# Changing a nanobody against a T9SS C-terminal target domain-containing protein

The target was a T9SS C-terminal target domain-containing protein from the Bacteroidota/Chlorobiota group.

Target sequence: MTYTIPFSVEEKPQLCLIELFDLSQQYIIAEIYRQECQPGAHSVEFDPSIVEDGLEAGVYILRITIGNHSEAYPFRYMP

Starting nanobody, numbered sequentially along the chain: QVQLQESGGGLVQAGGSLRLSCAASRSLFNVLLLNWYRQPPGMQRELVATIFGVGYTLYADSVKGRFTISRDRARNTVYLQMNSLKPEDTGVYYCNALVGRPGSDGYDNYWGQGTQVTVSS

Backbone model:
Amino acid sequence: MTYTIPFSVEEKPQLCLIELFDLSQQYIIAEIYRQECQPGAHSVEFDPSIVEDGLEAGVYILRITIGNHSEAYPFRYMP
Amino acid sequence: QVQLQESGGGLVQAGGSLRLSCAASRSLFNVLLLNWYRQPPGMQRELVATIFGVGYTLYADSVKGRFTISRDRARNTVYLQMNSLKPEDTGVYYCNALVGRPGSDGYDNYWGQGTQVTVSS
Repeated sequence: MTYTIPFSVEEKPQLCLIELFDLSQQYIIAEIYRQECQPGAHSVEFDPSIVEDGLEAGVYILRITIGNHSEAYPFRYMP
Repeated sequence: QVQLQESGGGLVQAGGSLRLSCAASRSLFNVLLLNWYRQPPGMQRELVATIFGVGYTLYADSVKGRFTISRDRARNTVYLQMNSLKPEDTGVYYCNALVGRPGSDGYDNYWGQGTQVTVSS
């Protein structure tokens, strides 16, 4: 099952980074996306099956960094 | 450098309430997450509650409906309101903040020293 992660880039090209984070253990599980993006609307497709040791059902953190600004969102994985 | 200081812990009878406070030494900008963890006696530290920079909240199943996390940006303080306390809630409660770094994909990770909560039957 794949998930679509939307985001927007404003003004100028900026480095865009999406990471999956384990809140309980406080470490990065996977780097989902790392690209320089042009201004505008974007979306990234994430397939949890790419996680090396598998991903258990639960609630995780998506961290989205665009240039020098980061936001964290809950990600509920219920396969 | 940010210092976090918890307060409001103590001894309370089962069924009682406590409000924990976690004061930051200065305003926190670019906050990703503000968390409360607890460490019960002889056990590993566990996540209790989270408030996201964007405002979402999450709770451990064991505290859902009894505990409420909130943030007062003007006082640089995060709170944990704990109602209907049980002996199982006994432990050291830690405040934790994950703060993004401007111009970086990293973050700063701040921990308080903890405050003891003891719930007697």

All structures and outcomes here were computed, not measured, and reflect assessments of the predicted interface.

## L28→I/L33→F/Y107→F

Our first mutant, L28→I/L33→F/Y107→F, ranked lower than the starting nanobody, which remained the reference, our best design so far. No reliable binding pose emerged. In the nanobody, L28 had made no steady contact, but CDR1's L33 had rested on target I61 and A72, and CDR3's Y107 on target F21. A bulkier ring at 33 may have crowded the interface.

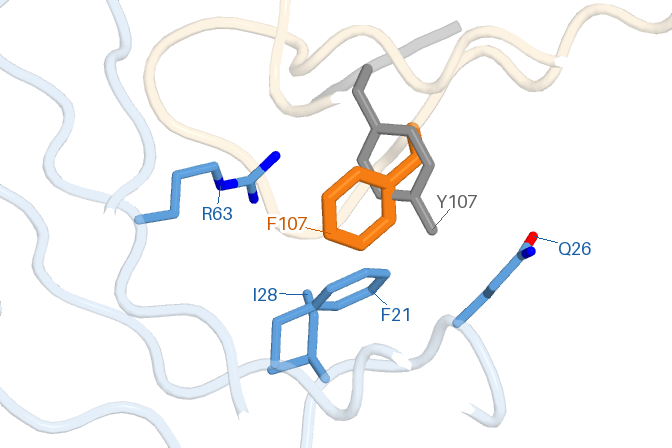
Y107→F near target F21, Q26, I28 and R63, with the old side chain gray, the new one orange and target residues blue. Throughout, dashed lines are the polar contacts of just the one model drawn; the text follows the consensus of the predictions, so the two can differ.

## N30→G/V54→I/Y56→L

With N30→G/V54→I/Y56→L, computed binding went down sharply, and the pose was uncertain. N30 had only grazed target S70, whereas in CDR2, V54 had lain against target E71 and Y73, and Y56 against target P74. Aromatic rings pack well on proline, so leucine may have been a poor substitute.

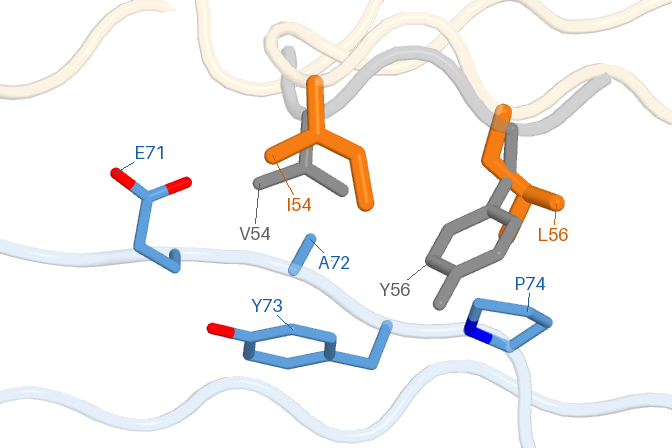
Y56→L and V54→I, overlaid on the reference pose beside target E71, A72, Y73 and P74.

## L33→N/V54→S/L58→I

L33→N/V54→S/L58→I ranked far lower and could not be placed reliably on the target. Polar groups replaced the nonpolar side chains that had touched target I61 and A72 (L33) and E71 and Y73 (V54), plausibly weakening the packing. The third change reshaped the CDR2 residue that had met target V59.

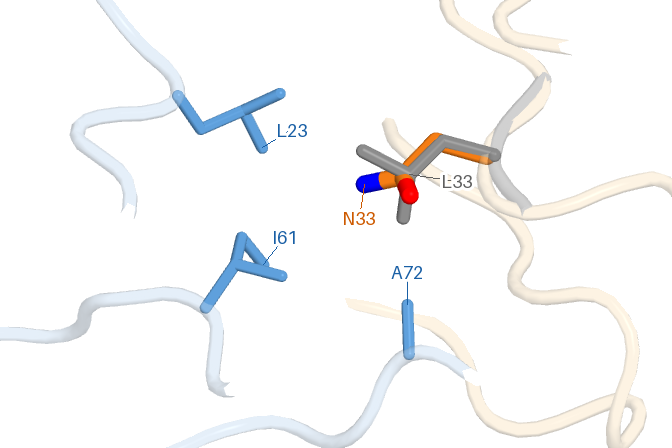
L33→N, superimposed on the reference pose near target L23, I61 and A72.

## G53→R/V54→P/G100→S

Predicted affinity was higher for G53→R/V54→P/G100→S, which became the reference. Neither glycine had made a steady contact. Now R53 in CDR2 packed against target E71, formed a salt bridge with it and hydrogen-bonded to the backbone of target S70. In CDR3, S100 also hydrogen-bonded to S70.

P54 kept valine's contact with E71 but not with Y73, and the nanobody's L58 reached target P74. Pairing a positive charge with E71 was an attractive explanation, although the three changes could not be separated.

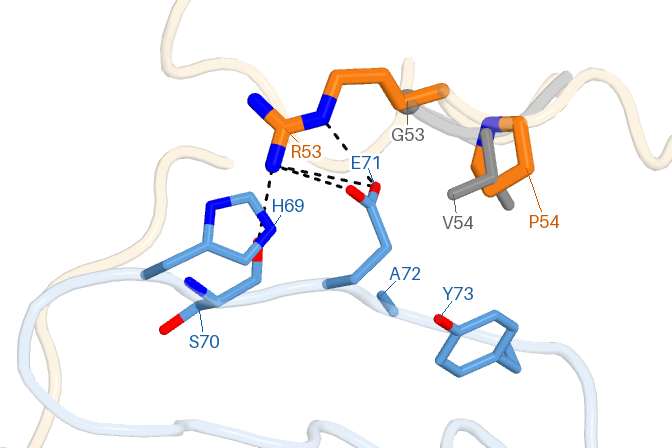
V54→P and G53→R alongside target H69, S70, E71, A72 and Y73.

## F52→Y/R53→A/G106→K

The mutant F52→Y/R53→A/G106→K ranked far below this new reference, with no dependable pose. CDR2's F52 had nestled against target I61, A72, Y73 and P74, and tyrosine added a hydroxyl there. Alanine could not reproduce R53's salt bridge, while lysine put a positive charge where G106 had brushed target R63. Any of these could have hurt.

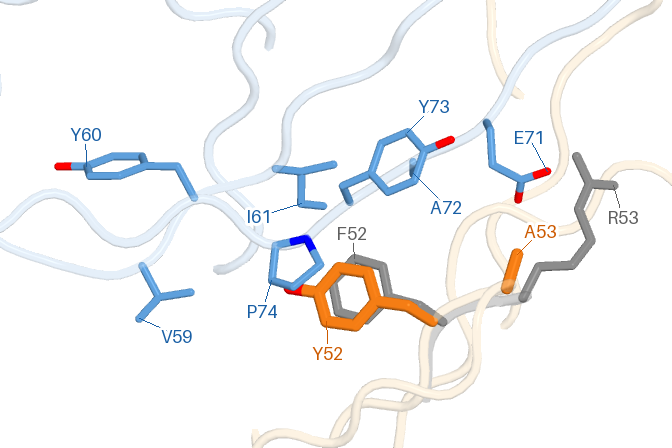
F52→Y and R53→A, overlaid on the reference pose near target I61 and E71 to P74.

## F52→Y/R53→Y/Y107→K

Computed binding also fell steeply for F52→Y/R53→Y/Y107→K, whose placement was unresolved. Tyrosine at 53 offered bulk but no charge for target E71, and lysine removed the ring that had touched target F21. This mutant shared F52→Y with the previous one.

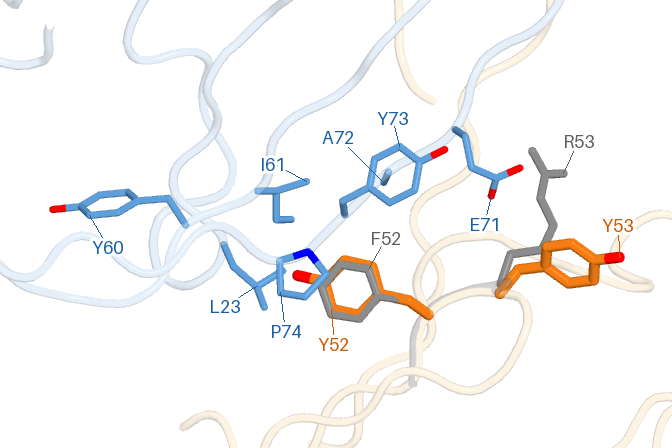
F52→Y and R53→Y, superimposed on the reference pose near target L23, I61 and E71 to P74.

## F52→Y

On its own, F52→Y ranked far lower. One added hydroxyl was enough to leave the complex without a convincing pose. The site formed by target I61, A72, Y73 and P74 probably fitted phenylalanine closely, with little room or no partner for a polar tip. This change alone could therefore have accounted for the previous two outcomes.

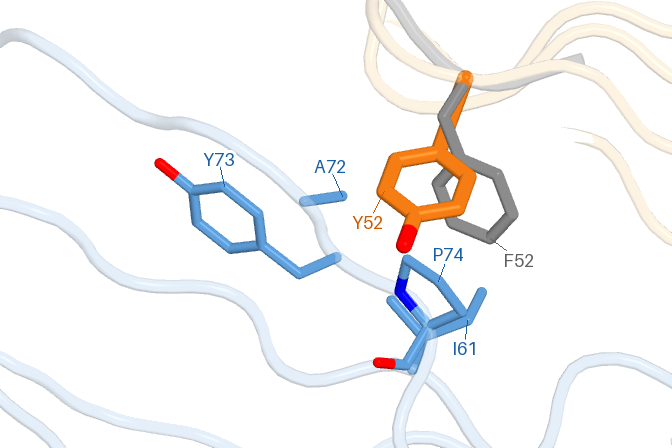
F52→Y, laid over the reference pose among target I61, A72, Y73 and P74.

## N96→F/S100→A/R101→I

For the CDR3 mutant N96→F/S100→A/R101→I, predicted affinity was much lower and the pose unreliable. N96 had hydrogen-bonded to target Q26 and S100 to target S70, bonds that the nonpolar replacement side chains could not make. R101 had had no steady partner.

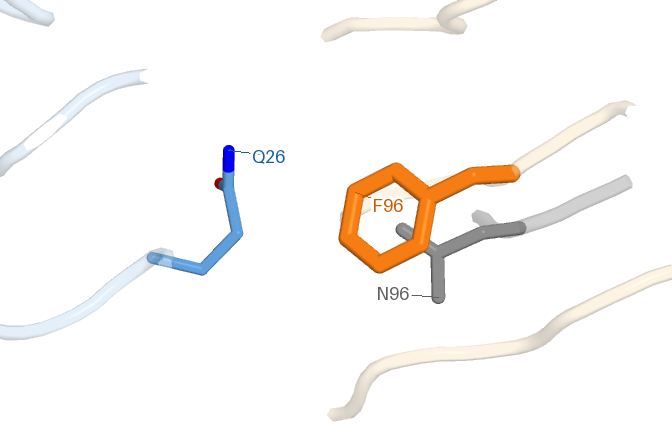
N96→F beside target Q26.

## F29→S/R53→G/Y56→D

F29→S/R53→G/Y56→D ranked below the reference. Position 29 in CDR1 made no steady contact before or after. Glycine gave up all of R53's interactions with target S70 and E71, and D56 still touched target P74 but lost tyrosine's contact with Y73.

Elsewhere, the nanobody's L33 and T50 left target L23 and its P54 left E71, while L98 picked up target Q26. A weaker CDR2 grip seemed the likeliest cause.

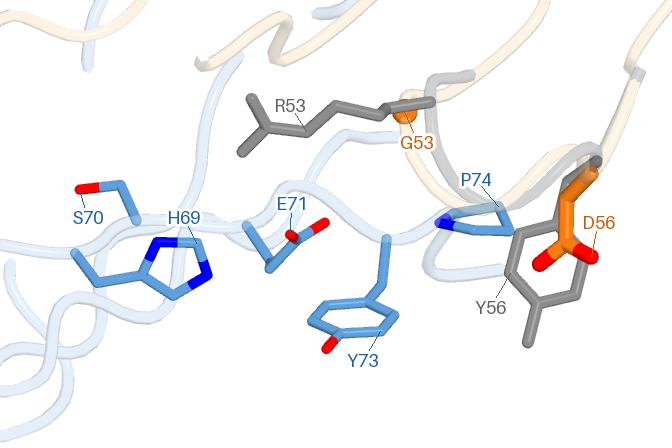
R53→G and Y56→D near target H69, S70, E71, Y73 and P74.

## L33→E

The single change L33→E sent computed binding far down, and no trustworthy pose remained. In the reference, this leucine sat against target L23 and I61. Burying a carboxylate between such hydrocarbon side chains would strip away its water without supplying a countercharge, which probably explained the result.

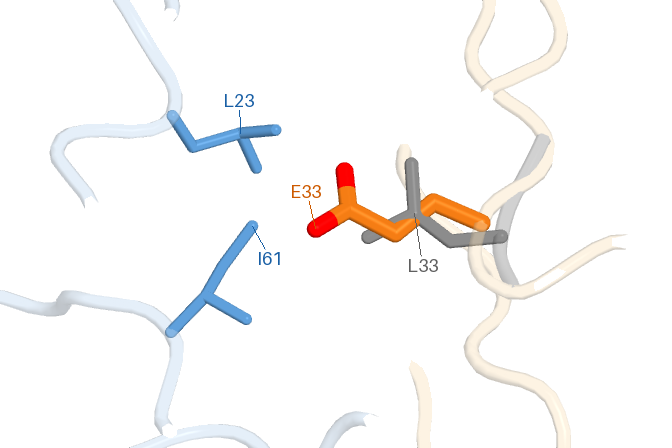
L33→E, overlaid on the reference pose beside target L23 and I61.

## N35→L/F52→M/Y56→S

N35→L/F52→M/Y56→S also ranked much lower, with its position on the target in doubt. N35 had only skimmed target L23 and Q26, but the other changes removed the rings covering target I61 and A72 to P74. Flexible methionine and small serine may have been unable to fill that surface.

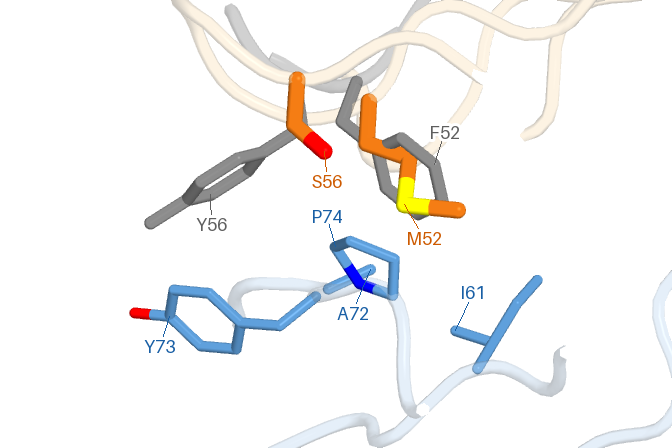
F52→M and Y56→S, superimposed on the reference pose near target I61, A72, Y73 and P74.

## N30→H/L58→E/Y107→D

Computed binding went up with N30→H/L58→E/Y107→D, and this mutant became the reference. E58 preserved leucine's packing on target V59 and P74 and added a salt bridge to target R76. Glutamate plausibly suited this spot because it carries its charge on a short nonpolar stem. Neither residue at 30 made a steady contact, and D107 lost target F21 without finding another partner.

The framework contacts shifted too: Y37 moved its hydrogen bond from the backbone of target L23 to that of S24, which L47 now also touched. The nanobody's L33 and T50 lost L23, and P54 gained target Y73. The gain could not be assigned to one change.

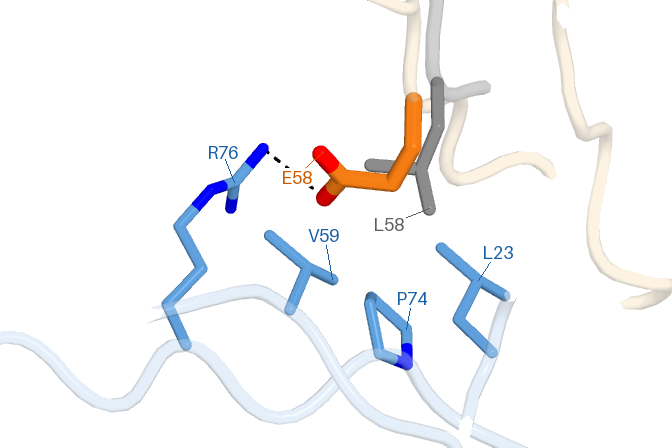
L58→E with target L23, V59, P74 and R76.

## S100→K/D108→S/N109→I

Predicted affinity was lower for S100→K/D108→S/N109→I. Position 100 exchanged its hydrogen bond to target S70 for packing against target R63, bringing like charges together. S108 lost aspartate's salt bridge to R63, although the nanobody's D107 took over that role.

I109 touched target Q26 but could not keep asparagine's hydrogen bond. N96 also lost its bond to Q26, and Y37 its bond to target S24. L33 regained target L23, apparently too little to offset the polar losses.

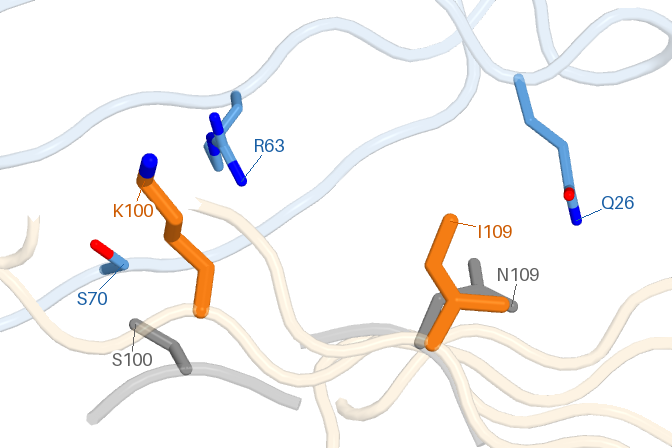
S100→K and N109→I near target Q26, R63 and S70.

## F29→S

Tested alone, F29→S ranked higher and became the reference. Neither side chain made a steady contact with the target, so the contacts did not explain the gain. The result did suggest that the earlier F29→S/R53→G/Y56→D mutant had suffered from its CDR2 changes.

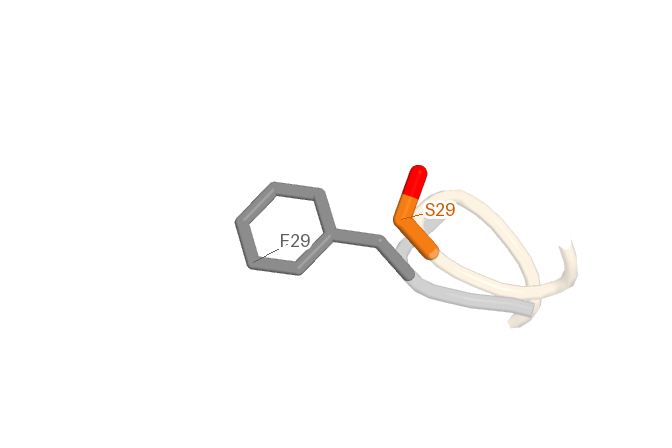
F29→S, with no target residue close enough to be drawn.

## L32→Y/P54→K/E58→Y

With L32→Y/P54→K/E58→Y, computed binding went down. In CDR1, Y32 kept leucine's contacts with target S70, E71 and A72, and added packing and a hydrogen bond to R63. However, K54 lost target Y73 and touched E71 without forming a salt bridge, while Y58 held target V59 but gave up P74 and the bridge to R76.

The nanobody's L33 and N35 gained target L23, and Y37's backbone bond returned there from S24. The CDR2 losses may have outweighed these additions.

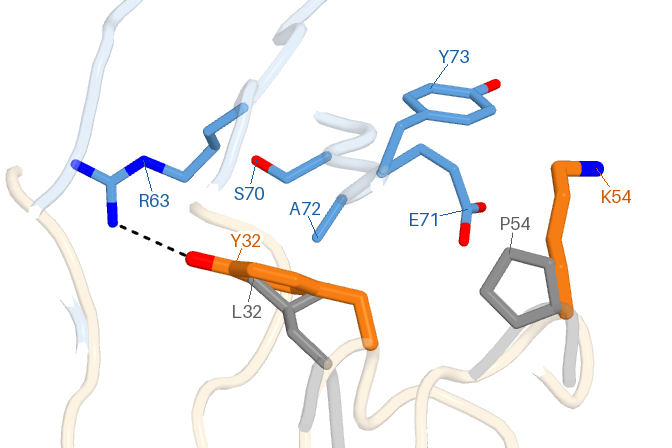
L32→Y and P54→K beside target R63 and S70 to Y73.

## L32→F/L33→A/S100→G

L32→F/L33→A/S100→G ranked far lower and yielded no reliable pose. Phenylalanine added bulk against target S70, E71 and A72, while alanine shortened the side chain that had reached target I61. By now S100 had only a glancing contact with S70, so the CDR1 changes were the likelier cause.

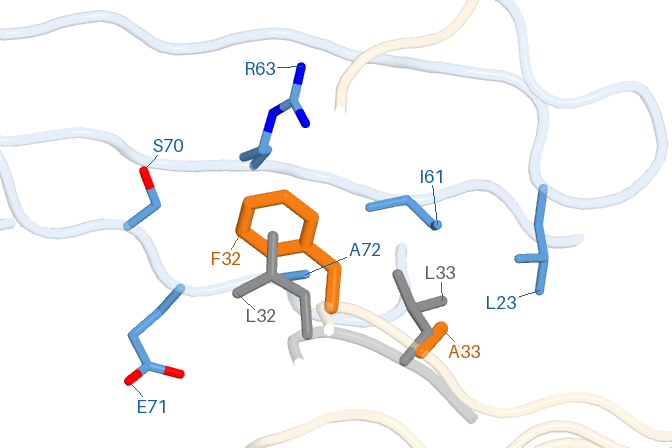
L32→F and L33→A near target L23, I61, R63 and S70 to A72.

## L33→K/F52→Y/R53→V

Predicted affinity was far lower for L33→K/F52→Y/R53→V, again with an uncertain pose. Lysine brought a charge to the contact with target I61, and valine could not make R53's polar bonds to target S70 and E71. Because F52→Y had been so costly alone, this mutant said little about the other two changes.

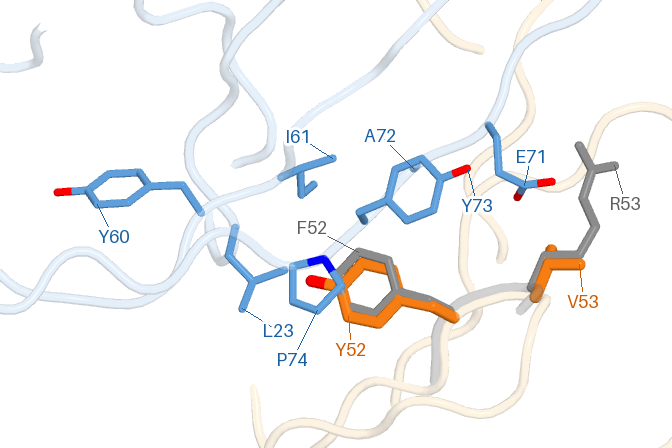
R53→V and F52→Y, overlaid on the reference pose near target L23, I61 and E71 to P74.

## The resulting nanobody

The best design carried F29→S/N30→H/G53→R/V54→P/L58→E/G100→S/Y107→D. It ranked far higher than the start, and its interface was predicted with confidence. In this model, D107 formed a salt bridge with target R63.

Final sequence: QVQLQESGGGLVQAGGSLRLSCAASRSLSHVLLLNWYRQPPGMQRELVATIFRPGYTEYADSVKGRFTISRDRARNTVYLQMNSLKPEDTGVYYCNALVSRPGSDGDDNYWGQGTQVTVSS

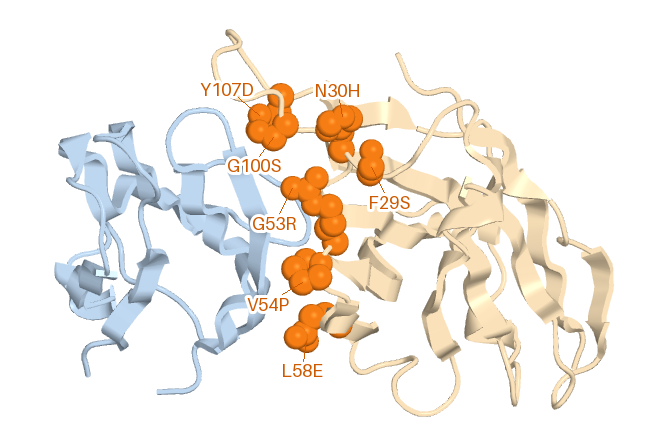
The final complex, with the target pale blue, the nanobody pale orange and side chains that differ from the start as orange spheres.

## What this target wants from a binder

The predictions favored a nonpolar core against the target's strands. The clearest preferences, each supported by a single change, were phenylalanine at binder position 52, against target I61 and A72 to P74, and leucine at 33, against I61. The binder's L32, P54 and Y56 extended this packing along target S70 to P74.

Around that core, the favored designs paired opposite charges: binder R53 with target E71, E58 with R76, and an aspartate at 107 or 108 with R63. These changes arrived in groups, so their individual worth remained uncertain. At the target's loop, binder Y37, N96 and N109 supplied hydrogen bonds to Q26, Y37 also bonded to the S24 backbone, and L47 covered L23 and S24. Serine was preferred over phenylalanine at binder position 29, for reasons the contacts did not reveal.

Above all, the predictions argued against a hydroxyl on the ring at 52 and a negative charge at 33. More tentatively, they disfavored any other replacement tried at 33, losing the ring at 56, placing lysine near target R63, and giving target Q26 nonpolar partners in place of hydrogen bonds.